Editing a nanobody against a Hymenobacter protein

The target is a carboxypeptidase regulatory-like domain-containing protein from Hymenobacter: MLLSVAGFVSCNSERVTSSPSSLRGQEEVRFRAAPGSAPVLVGRVQVVDEAGRFPVAKALVSIDGQAHYTDAFGAYRVPVAPGKHQVVVEHTGMRPARTTVKVEPGDSVQVTFYLRHND

The starting nanobody, numbered sequentially like the target, is: EVQLVESGGGLVQTGDSLRLSCAASGSNISNYRPAWFRQAPGKQRELVARVLFADNIYYADFAKVRFTISRDTAKQTVYLQMSSLRPEDTAVYYCAVSIRGQLYWGQGTQVTVSS

Here is the predicted structure of the unmutated complex.
Amino acid sequence: MLLSVAGFVSCNSERVTSSPSSLRGQEEVRFRAAPGSAPVLVGRVQVVDEAGRFPVAKALVSIDGQAHYTDAFGAYRVPVAPGKHQVVVEHTGMRPARTTVKVEPGDSVQVTFYLRHND
Amino acid sequence: EVQLVESGGGLVQTGDSLRLSCAASGSNISNYRPAWFRQAPGKQRELVARVLFADNIYYADFAKVRFTISRDTAKQTVYLQMSSLRPEDTAVYYCAVSIRGQLYWGQGTQVTVSS
């Protein structure tokens, strides 16, 4: 089953595209938080280049100034309160990404970041 | 202009090891992010290993345990060490590097793994 809370349904593919301009700096998908559970910010960090898209392990995901790190698959999952959250994603050798994510009460948000190399 | 020449392919048996080499000329490979790809007959070219940054290396799932990419900057050579080879690893293996947002490819070297 590919419908995980991480939410990016192409989880089994290093199937890469050679079209790096088609991806934005991030993608957001809202979904209903489980009853009685805190909302989460969840997603993946990938780097996009001419050879494809690649998960970025140990990327720094700063949420409201607190550090979190992606796992070996480039994934992160952070419980958050409802409201606006400042998210900054960094990795050595890559351009930082930053965005504000609004989390509505009762909802969670999947955010996948697409970084670029420093060239 | 960079040129890439793969070598080290051949016919081997299931379970064998093989080291592929990719000699680079025309520029310093420390300036590029090298990769190995492979293409089996009738299939799309697929990534095997990609250097993302310094020692941050991505491996395809089939390669994670059995294959290792490495570099020798003094020899301007990129390597792919393959172990525990299986018939499904049969393919033409291509070296590639990124230069200014473009991939440059070698001619490929054939690896054939007999059962």

All structures and outcomes here are computed predictions, and none has been measured in an experiment.

1. Q: Binder L52, in CDR2, rests against target V47 and F54. How would binding shift with L52K? A: It is predicted to weaken sharply, and the starting design remains the parent sequence. The mutant cannot be placed reliably on the target. A charged lysine is probably costly to bury against these nonpolar side chains.

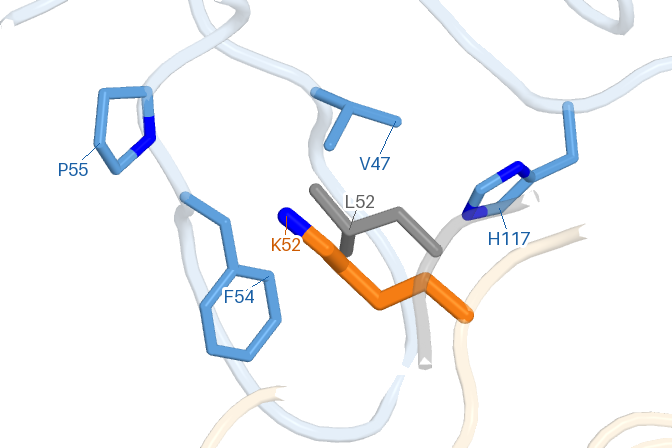
L52K with target V47, F54, P55 and H117, showing the old side chain in gray, the new in orange and the target in blue. Here and below, any dashes link polar atoms that lie close in one sampled model; the description keeps to bonds found in a majority of the models.

2. Q: Binder F53, in CDR2, lies against target loop residues T92 and G93. Is F53N a gain, a loss or neutral for binding? A: A predicted gain, and this mutant becomes the parent sequence. N53 only grazes target H91, T92 and M94, but the pose shifts, bringing binder D55 against target K58 and H91, and binder N56 against target V56. Removing the bulky ring may let the rest of CDR2 settle closer.

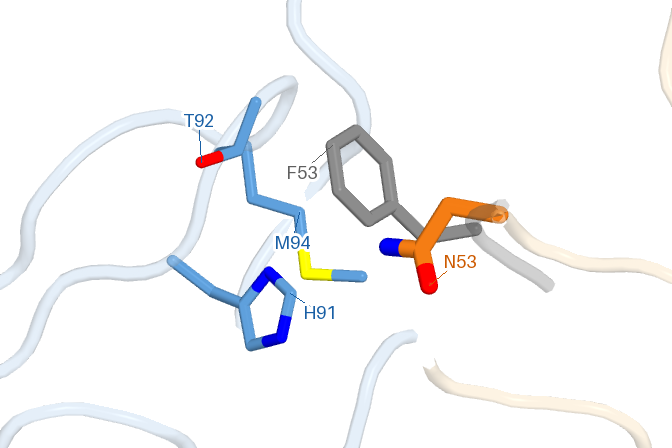
F53N with target H91, T92 and M94, the old binder laid onto the new pose.

3. Q: Consider L52F, at the leucine touching target V47 and F54. Does it raise, lower or preserve binding? A: It is expected to lower it, so leucine stays. The ring keeps those partners and adds target H117, but binder R33 loses its salt bridges to target D49 and E50, and binder R50 leaves target A51. The extra bulk may displace nearby charge pairs.

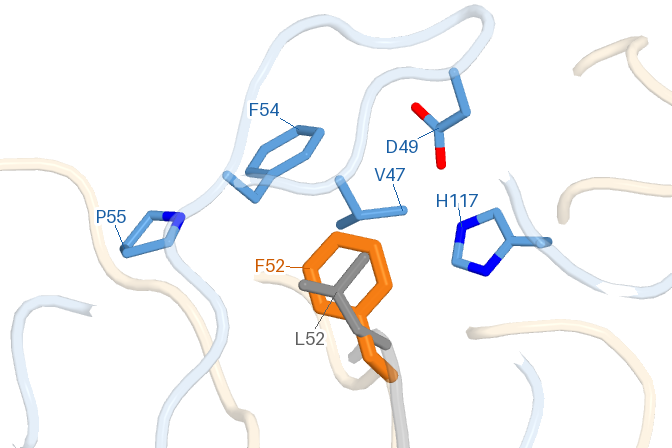
L52F with target V47, D49, F54, P55 and H117.

4. Q: In CDR2, binder R50 forms salt bridges with target D49 and E50 and touches A51 and F54. Binder N56 lies against target V56 and A57, hydrogen bonding to H91 and the A57 backbone. How would binding shift with R50Q+N56Y? A: It is predicted to weaken greatly, and neither edit is kept. No reliable pose emerges. Lost charge at 50 or crowding at 56 could be responsible, and this mutant cannot separate them.

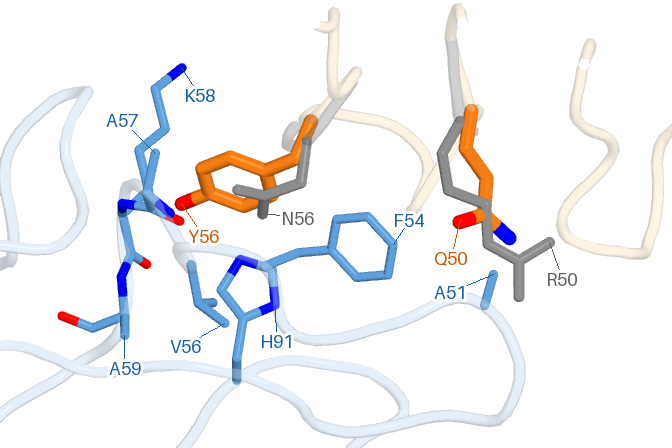
R50Q+N56Y laid onto the earlier pose, with target A51, F54, V56, A57, K58, A59 and H91.

5. Q: Binder N56 still engages target V56, A57 and H91. Is N56D a gain, a loss or neutral? A: A predicted loss, so asparagine stays. Aspartate retains only the hydrogen bond to H91, the pose moves, and binder D55 leaves target K58 and H91. Aspartate has nearly the same shape but lacks the amide's hydrogen bond donor, which the A57 backbone may need.

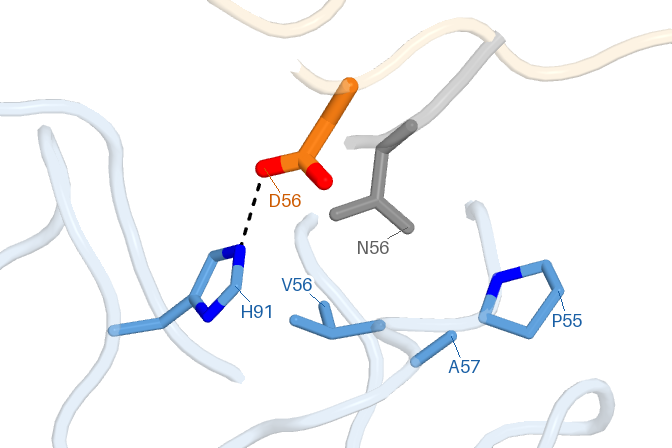
N56D with target P55, V56, A57 and H91.

6. Q: Consider I99R, at a CDR3 residue with no steady target contact. Does it raise, lower or preserve binding? A: It raises predicted binding, and the parent sequence now carries F53N+I99R. The arginine just brushes target E50 and D119. The backbone of binder R100 gains a hydrogen bond to D119, and binder L52 and S98 gain contact with target D49 and E50, respectively. Binder Y58 leaves target P55, and binder L103 leaves target A51. Positive charge probably suits this acidic patch even without a fixed salt bridge.

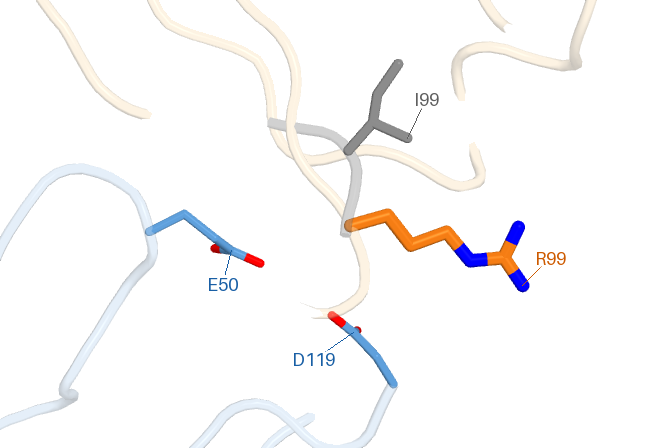
I99R with target E50 and D119.

7. Q: Binder S98, in CDR3, touches target E50 and hydrogen bonds to it. How would binding respond to S98T? A: It is expected to weaken greatly, so serine stays. Threonine keeps those contacts, but salt bridges disappear from binder R33 to target D49 and E50, and from binder R50 to E50. The added methyl group may disturb a tightly fitted charge network.

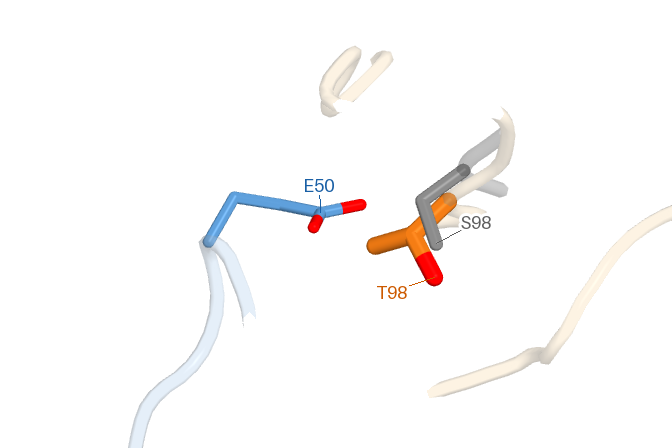
S98T with target E50.

8. Q: In the parent sequence, binder N53 now hydrogen bonds to target H91 and the T92 backbone. Is N53T a gain, a loss or neutral? A: A computed loss, and the edit is dropped. Threonine touches H91 without either bond. Binder Y58 regains target P55, but binder R33 and L52 lose their links to target D49, and binder D55 leaves target K58. Threonine may be too short to replace the amide.

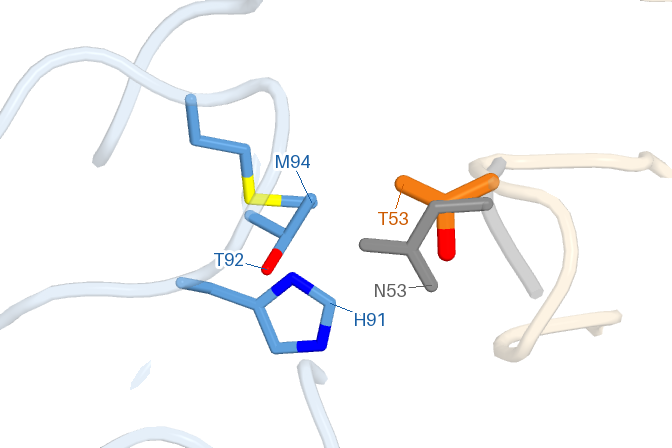
N53T with target H91, T92 and M94.

9. Q: Consider L103I, where the CDR3 leucine leans on target E50. Does it raise, lower or preserve binding? A: It lowers predicted binding, so leucine stays. Isoleucine still touches E50, but binder R33 loses its salt bridge to target D49, and binder L52 leaves target V47 and D49. Branching nearer the backbone may nudge the interface, although the local contact does not explain the result.

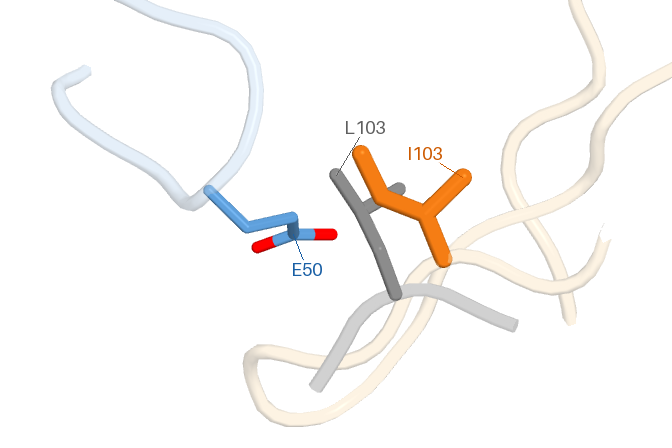
L103I with target E50.

10. Q: Binder N53 bonds to target H91 and T92, while binder R100, in CDR3, touches target D119 and bonds to it through its own backbone. How would binding shift with N53L+R100N? A: It is predicted to weaken sharply, and the pair is discarded. L53 only skims target H91, T92 and M94, while N100 keeps the backbone bond. Binder D55 leaves target K58 and H91, and binder N56 leaves target V56. Lost hydrogen bonding at 53 is a plausible cause, though neither edit is isolated.

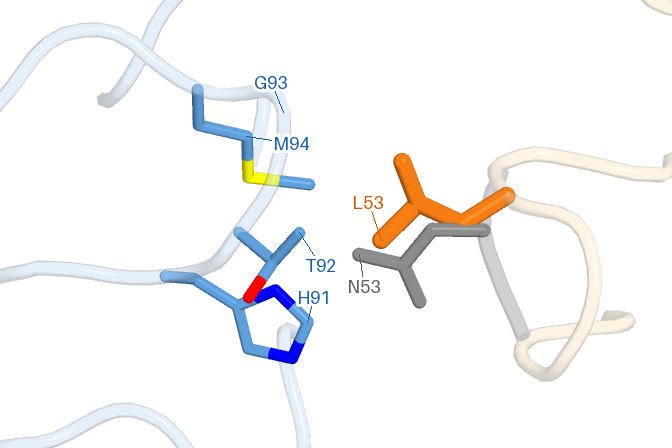
N53L with target H91, T92, G93 and M94.

11. Q: Binder L52 now sits among target V47, D49, F54 and H117. Is L52N a gain, a loss or neutral? A: A large predicted loss, leaving the parent sequence unchanged. Asparagine keeps only F54 and H117. Some contacts form elsewhere, but binder R50 loses target E50 and A51, and binder D55 loses target H91. Taken with lysine and phenylalanine, this suggests that the site needs both leucine's nonpolar character and its size.

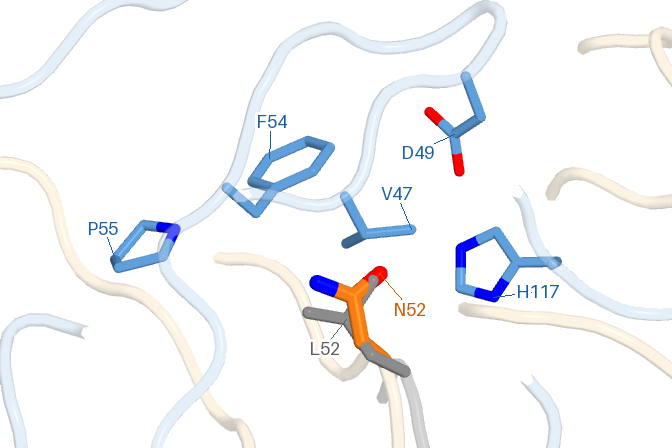
L52N with target V47, D49, F54, P55 and H117.

12. Q: Consider Y58M, where the CDR2 tyrosine lies against target F54. Does it raise, lower or preserve binding? A: It is expected to lower it greatly, so tyrosine stays. Methionine reaches target F54 and P55, and CDR3 adds contacts, but salt bridges break between binder R33 and target D49, and binder R50 and target E50. A rigid aromatic ring may brace the interface better than a flexible chain.

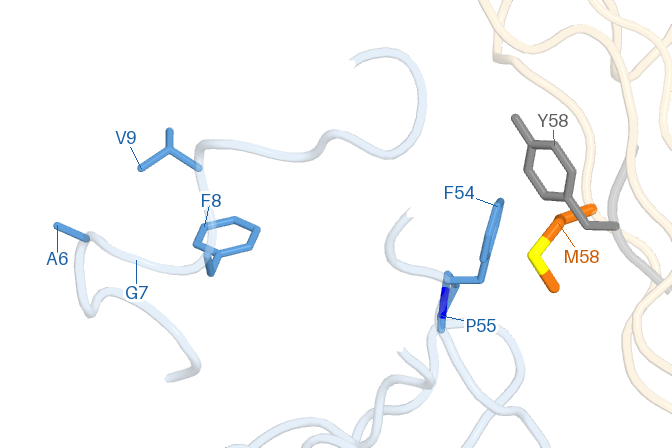
Y58M with target A6, G7, F8, V9, F54 and P55.

13. Q: Binder G101, in CDR3, uses its backbone to hydrogen bond to target E50. How would binding shift with G101I? A: It is predicted to stay about the same, and the parent sequence keeps glycine. The bond survives, although binder L52 slips off target V47. A contact made through the backbone probably leaves some freedom in the side chain.

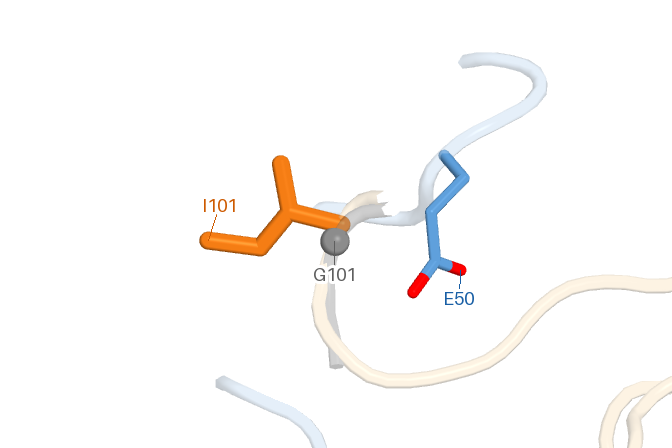
G101I with target E50.

14. Q: Binder Y59, in CDR2, makes no lasting contact with the target. Is Y59E a gain, a loss or neutral? A: A modelled loss, so tyrosine stays. Glutamate finds no partner either. Binder R99 gains a backbone bond to target E50, but binder R50 loses its salt bridge there, and binder L52 leaves target D49. The cause is unclear, though added negative charge may be unwelcome when approaching an acidic site.

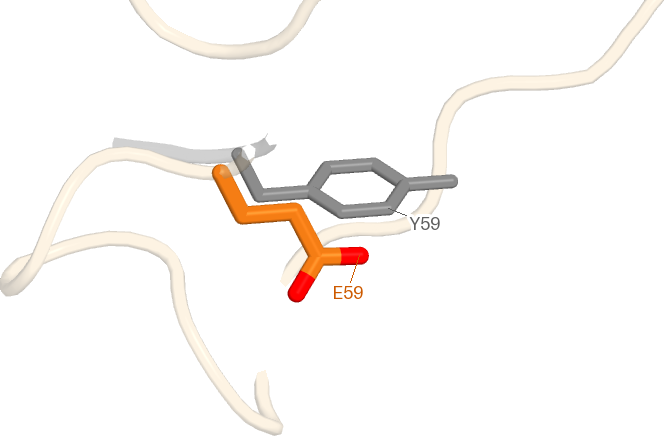
Y59E, with no target residue close enough to be drawn.

15. Q: Binder R50 pairs with target D49 and E50 and touches A51 and F54, while binder R100 engages target D119. Does R50K+R100N raise, lower or preserve binding? A: It raises predicted binding, and both edits join the parent sequence. In a shifted pose, K50 keeps the salt bridge to D49 and lies against D49 and A51. The N100 backbone bonds to E50 as well as D119. Smaller side chains may fit the acidic patch better while retaining the charge at 50, but neither edit can take the credit alone.

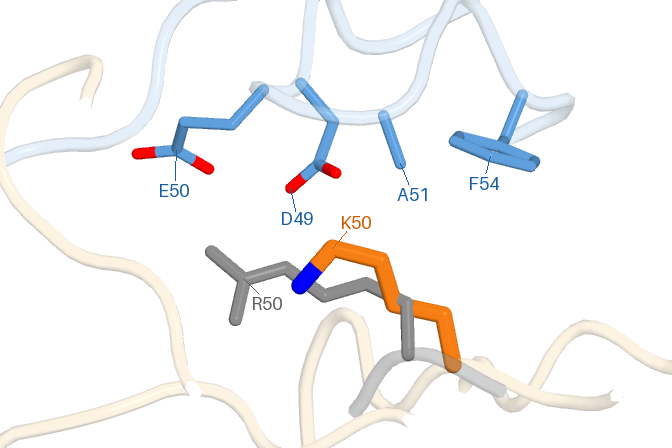
R50K with target D49, E50, A51 and F54.

16. Q: Binder R99 now rests on target D119. How would binding shift with the reversal R99I? A: It is predicted to weaken greatly, so arginine stays. Isoleucine has no steady partner and the pose moves. Binder K50 trades close contact with target D49 for F54, and binder R33 loses its salt bridges to target D49 and E50. Edits in both directions suggest that arginine helps hold the binder over the acidic patch.

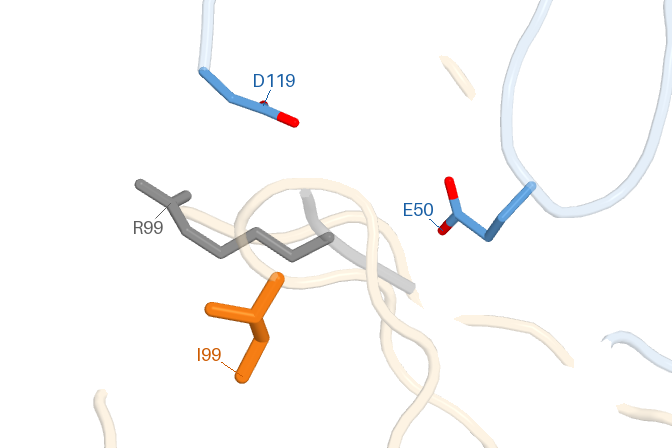
R99I with target E50 and D119.

17. Q: Binder N56 touches target V56 and A57 and bonds to the A57 backbone. Is N56Y alone a gain, a loss or neutral? A: A large predicted loss, and the edit is dropped. Tyrosine instead meets target P55 and bonds to its backbone. The pose shifts, and binder D55 loses its contact with target K58 and its hydrogen bond to H91. Together with N56D, this suggests that a small neutral amide fits best.

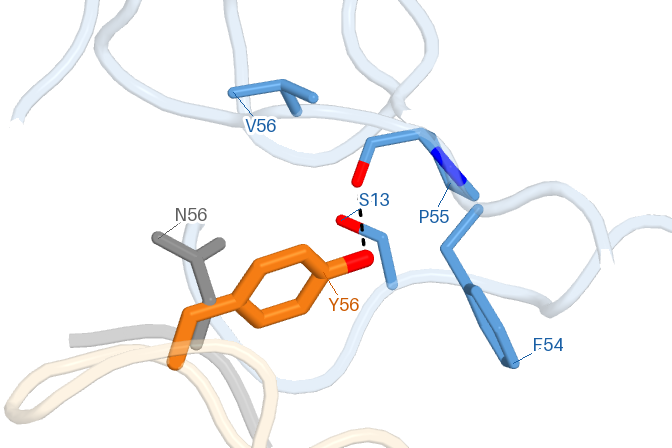
N56Y with target S13, F54, P55 and V56, the old binder laid onto the new pose.

18. Q: Binder D55, in CDR2, touches target K58 and hydrogen bonds to H91, while binder Q102, in CDR3, grazes target E50. Does D55A+Q102L raise, lower or preserve binding? A: It lowers predicted binding, and neither edit is kept. A55 makes no steady contact, while L102 reaches target T17. New contacts elsewhere, including a bond from binder N56 to target H91, may fail to replace those of the aspartate, though Q102L could also contribute.

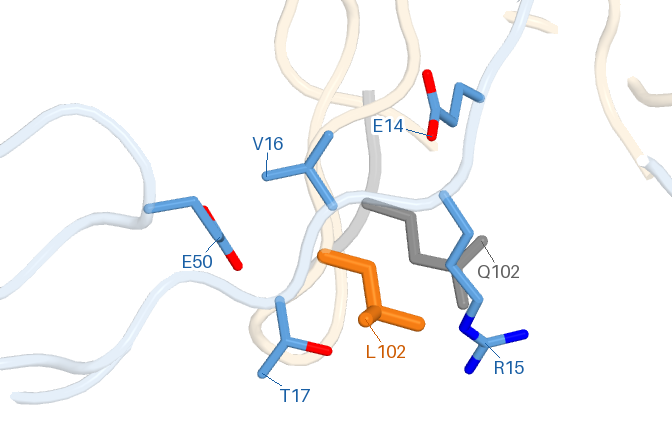
Q102L with target E14, R15, V16, T17 and E50.

19. Q: Binder D55 sits against target K58 and H91, and the backbone of binder G101 bonds to target E50. How would binding shift with D55R+G101A? A: It is expected to weaken, so the parent sequence stands. A101 keeps the backbone bond, but R55 finds no lasting partner. Since position 101 tolerates isoleucine in an earlier parent sequence, positive charge near target K58 is the likelier cause, though the edits are not separated.

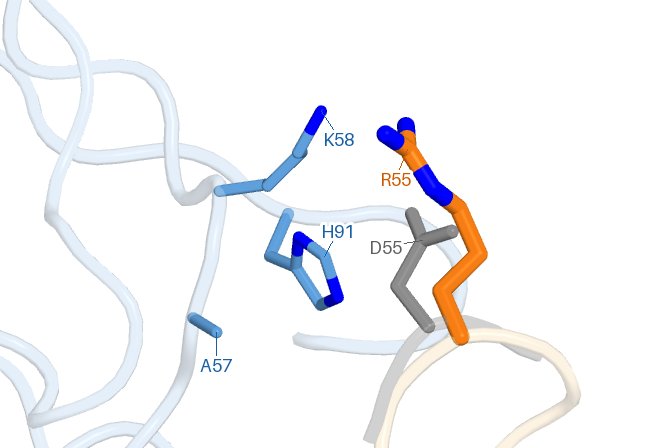
D55R with target A57, K58 and H91.

The best design carries R50K+F53N+I99R+R100N. Its interface is modelled with confidence, and it is predicted to bind far better than the starting nanobody.

Its sequence is: EVQLVESGGGLVQTGDSLRLSCAASGSNISNYRPAWFRQAPGKQRELVAKVLNADNIYYADFAKVRFTISRDTAKQTVYLQMSSLRPEDTAVYYCAVSRNGQLYWGQGTQVTVSS

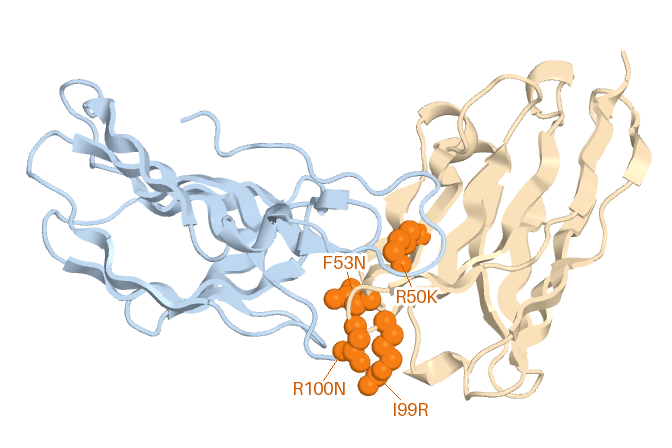
The whole final complex, with the target pale blue, the binder pale orange and the side chains that differ from the start as orange spheres.

What does this target want from a binder? The predictions favor positive charge facing its acidic D49, E50 and D119. Binder R33 forms salt bridges across that patch, K50 pairs with target D49, and R99 lies beside target D119. The binder's CDR3 supports them with a small serine at 98, leucine at 103 and backbone hydrogen bonds from 100 and 101. Lysine at 50 and asparagine at 100 are supported only as a pair.

Around target V47 and F54, the predictions favor a medium-sized nonpolar leucine at binder 52 and an aromatic tyrosine at 58, with framework L47 also touching F54. Along target V56 to K58, H91 and T92, they favor short polar side chains, namely binder N53, D55 and N56.

They disfavor charge, polarity or extra bulk at binder 52, large side chains at 53 and 56, acids at 56 and 59, and probably the removal of aspartate at 55. Even conservative edits such as S98T and L103I call for care, because a residue can keep its own contacts while the modelled salt bridges around it come apart.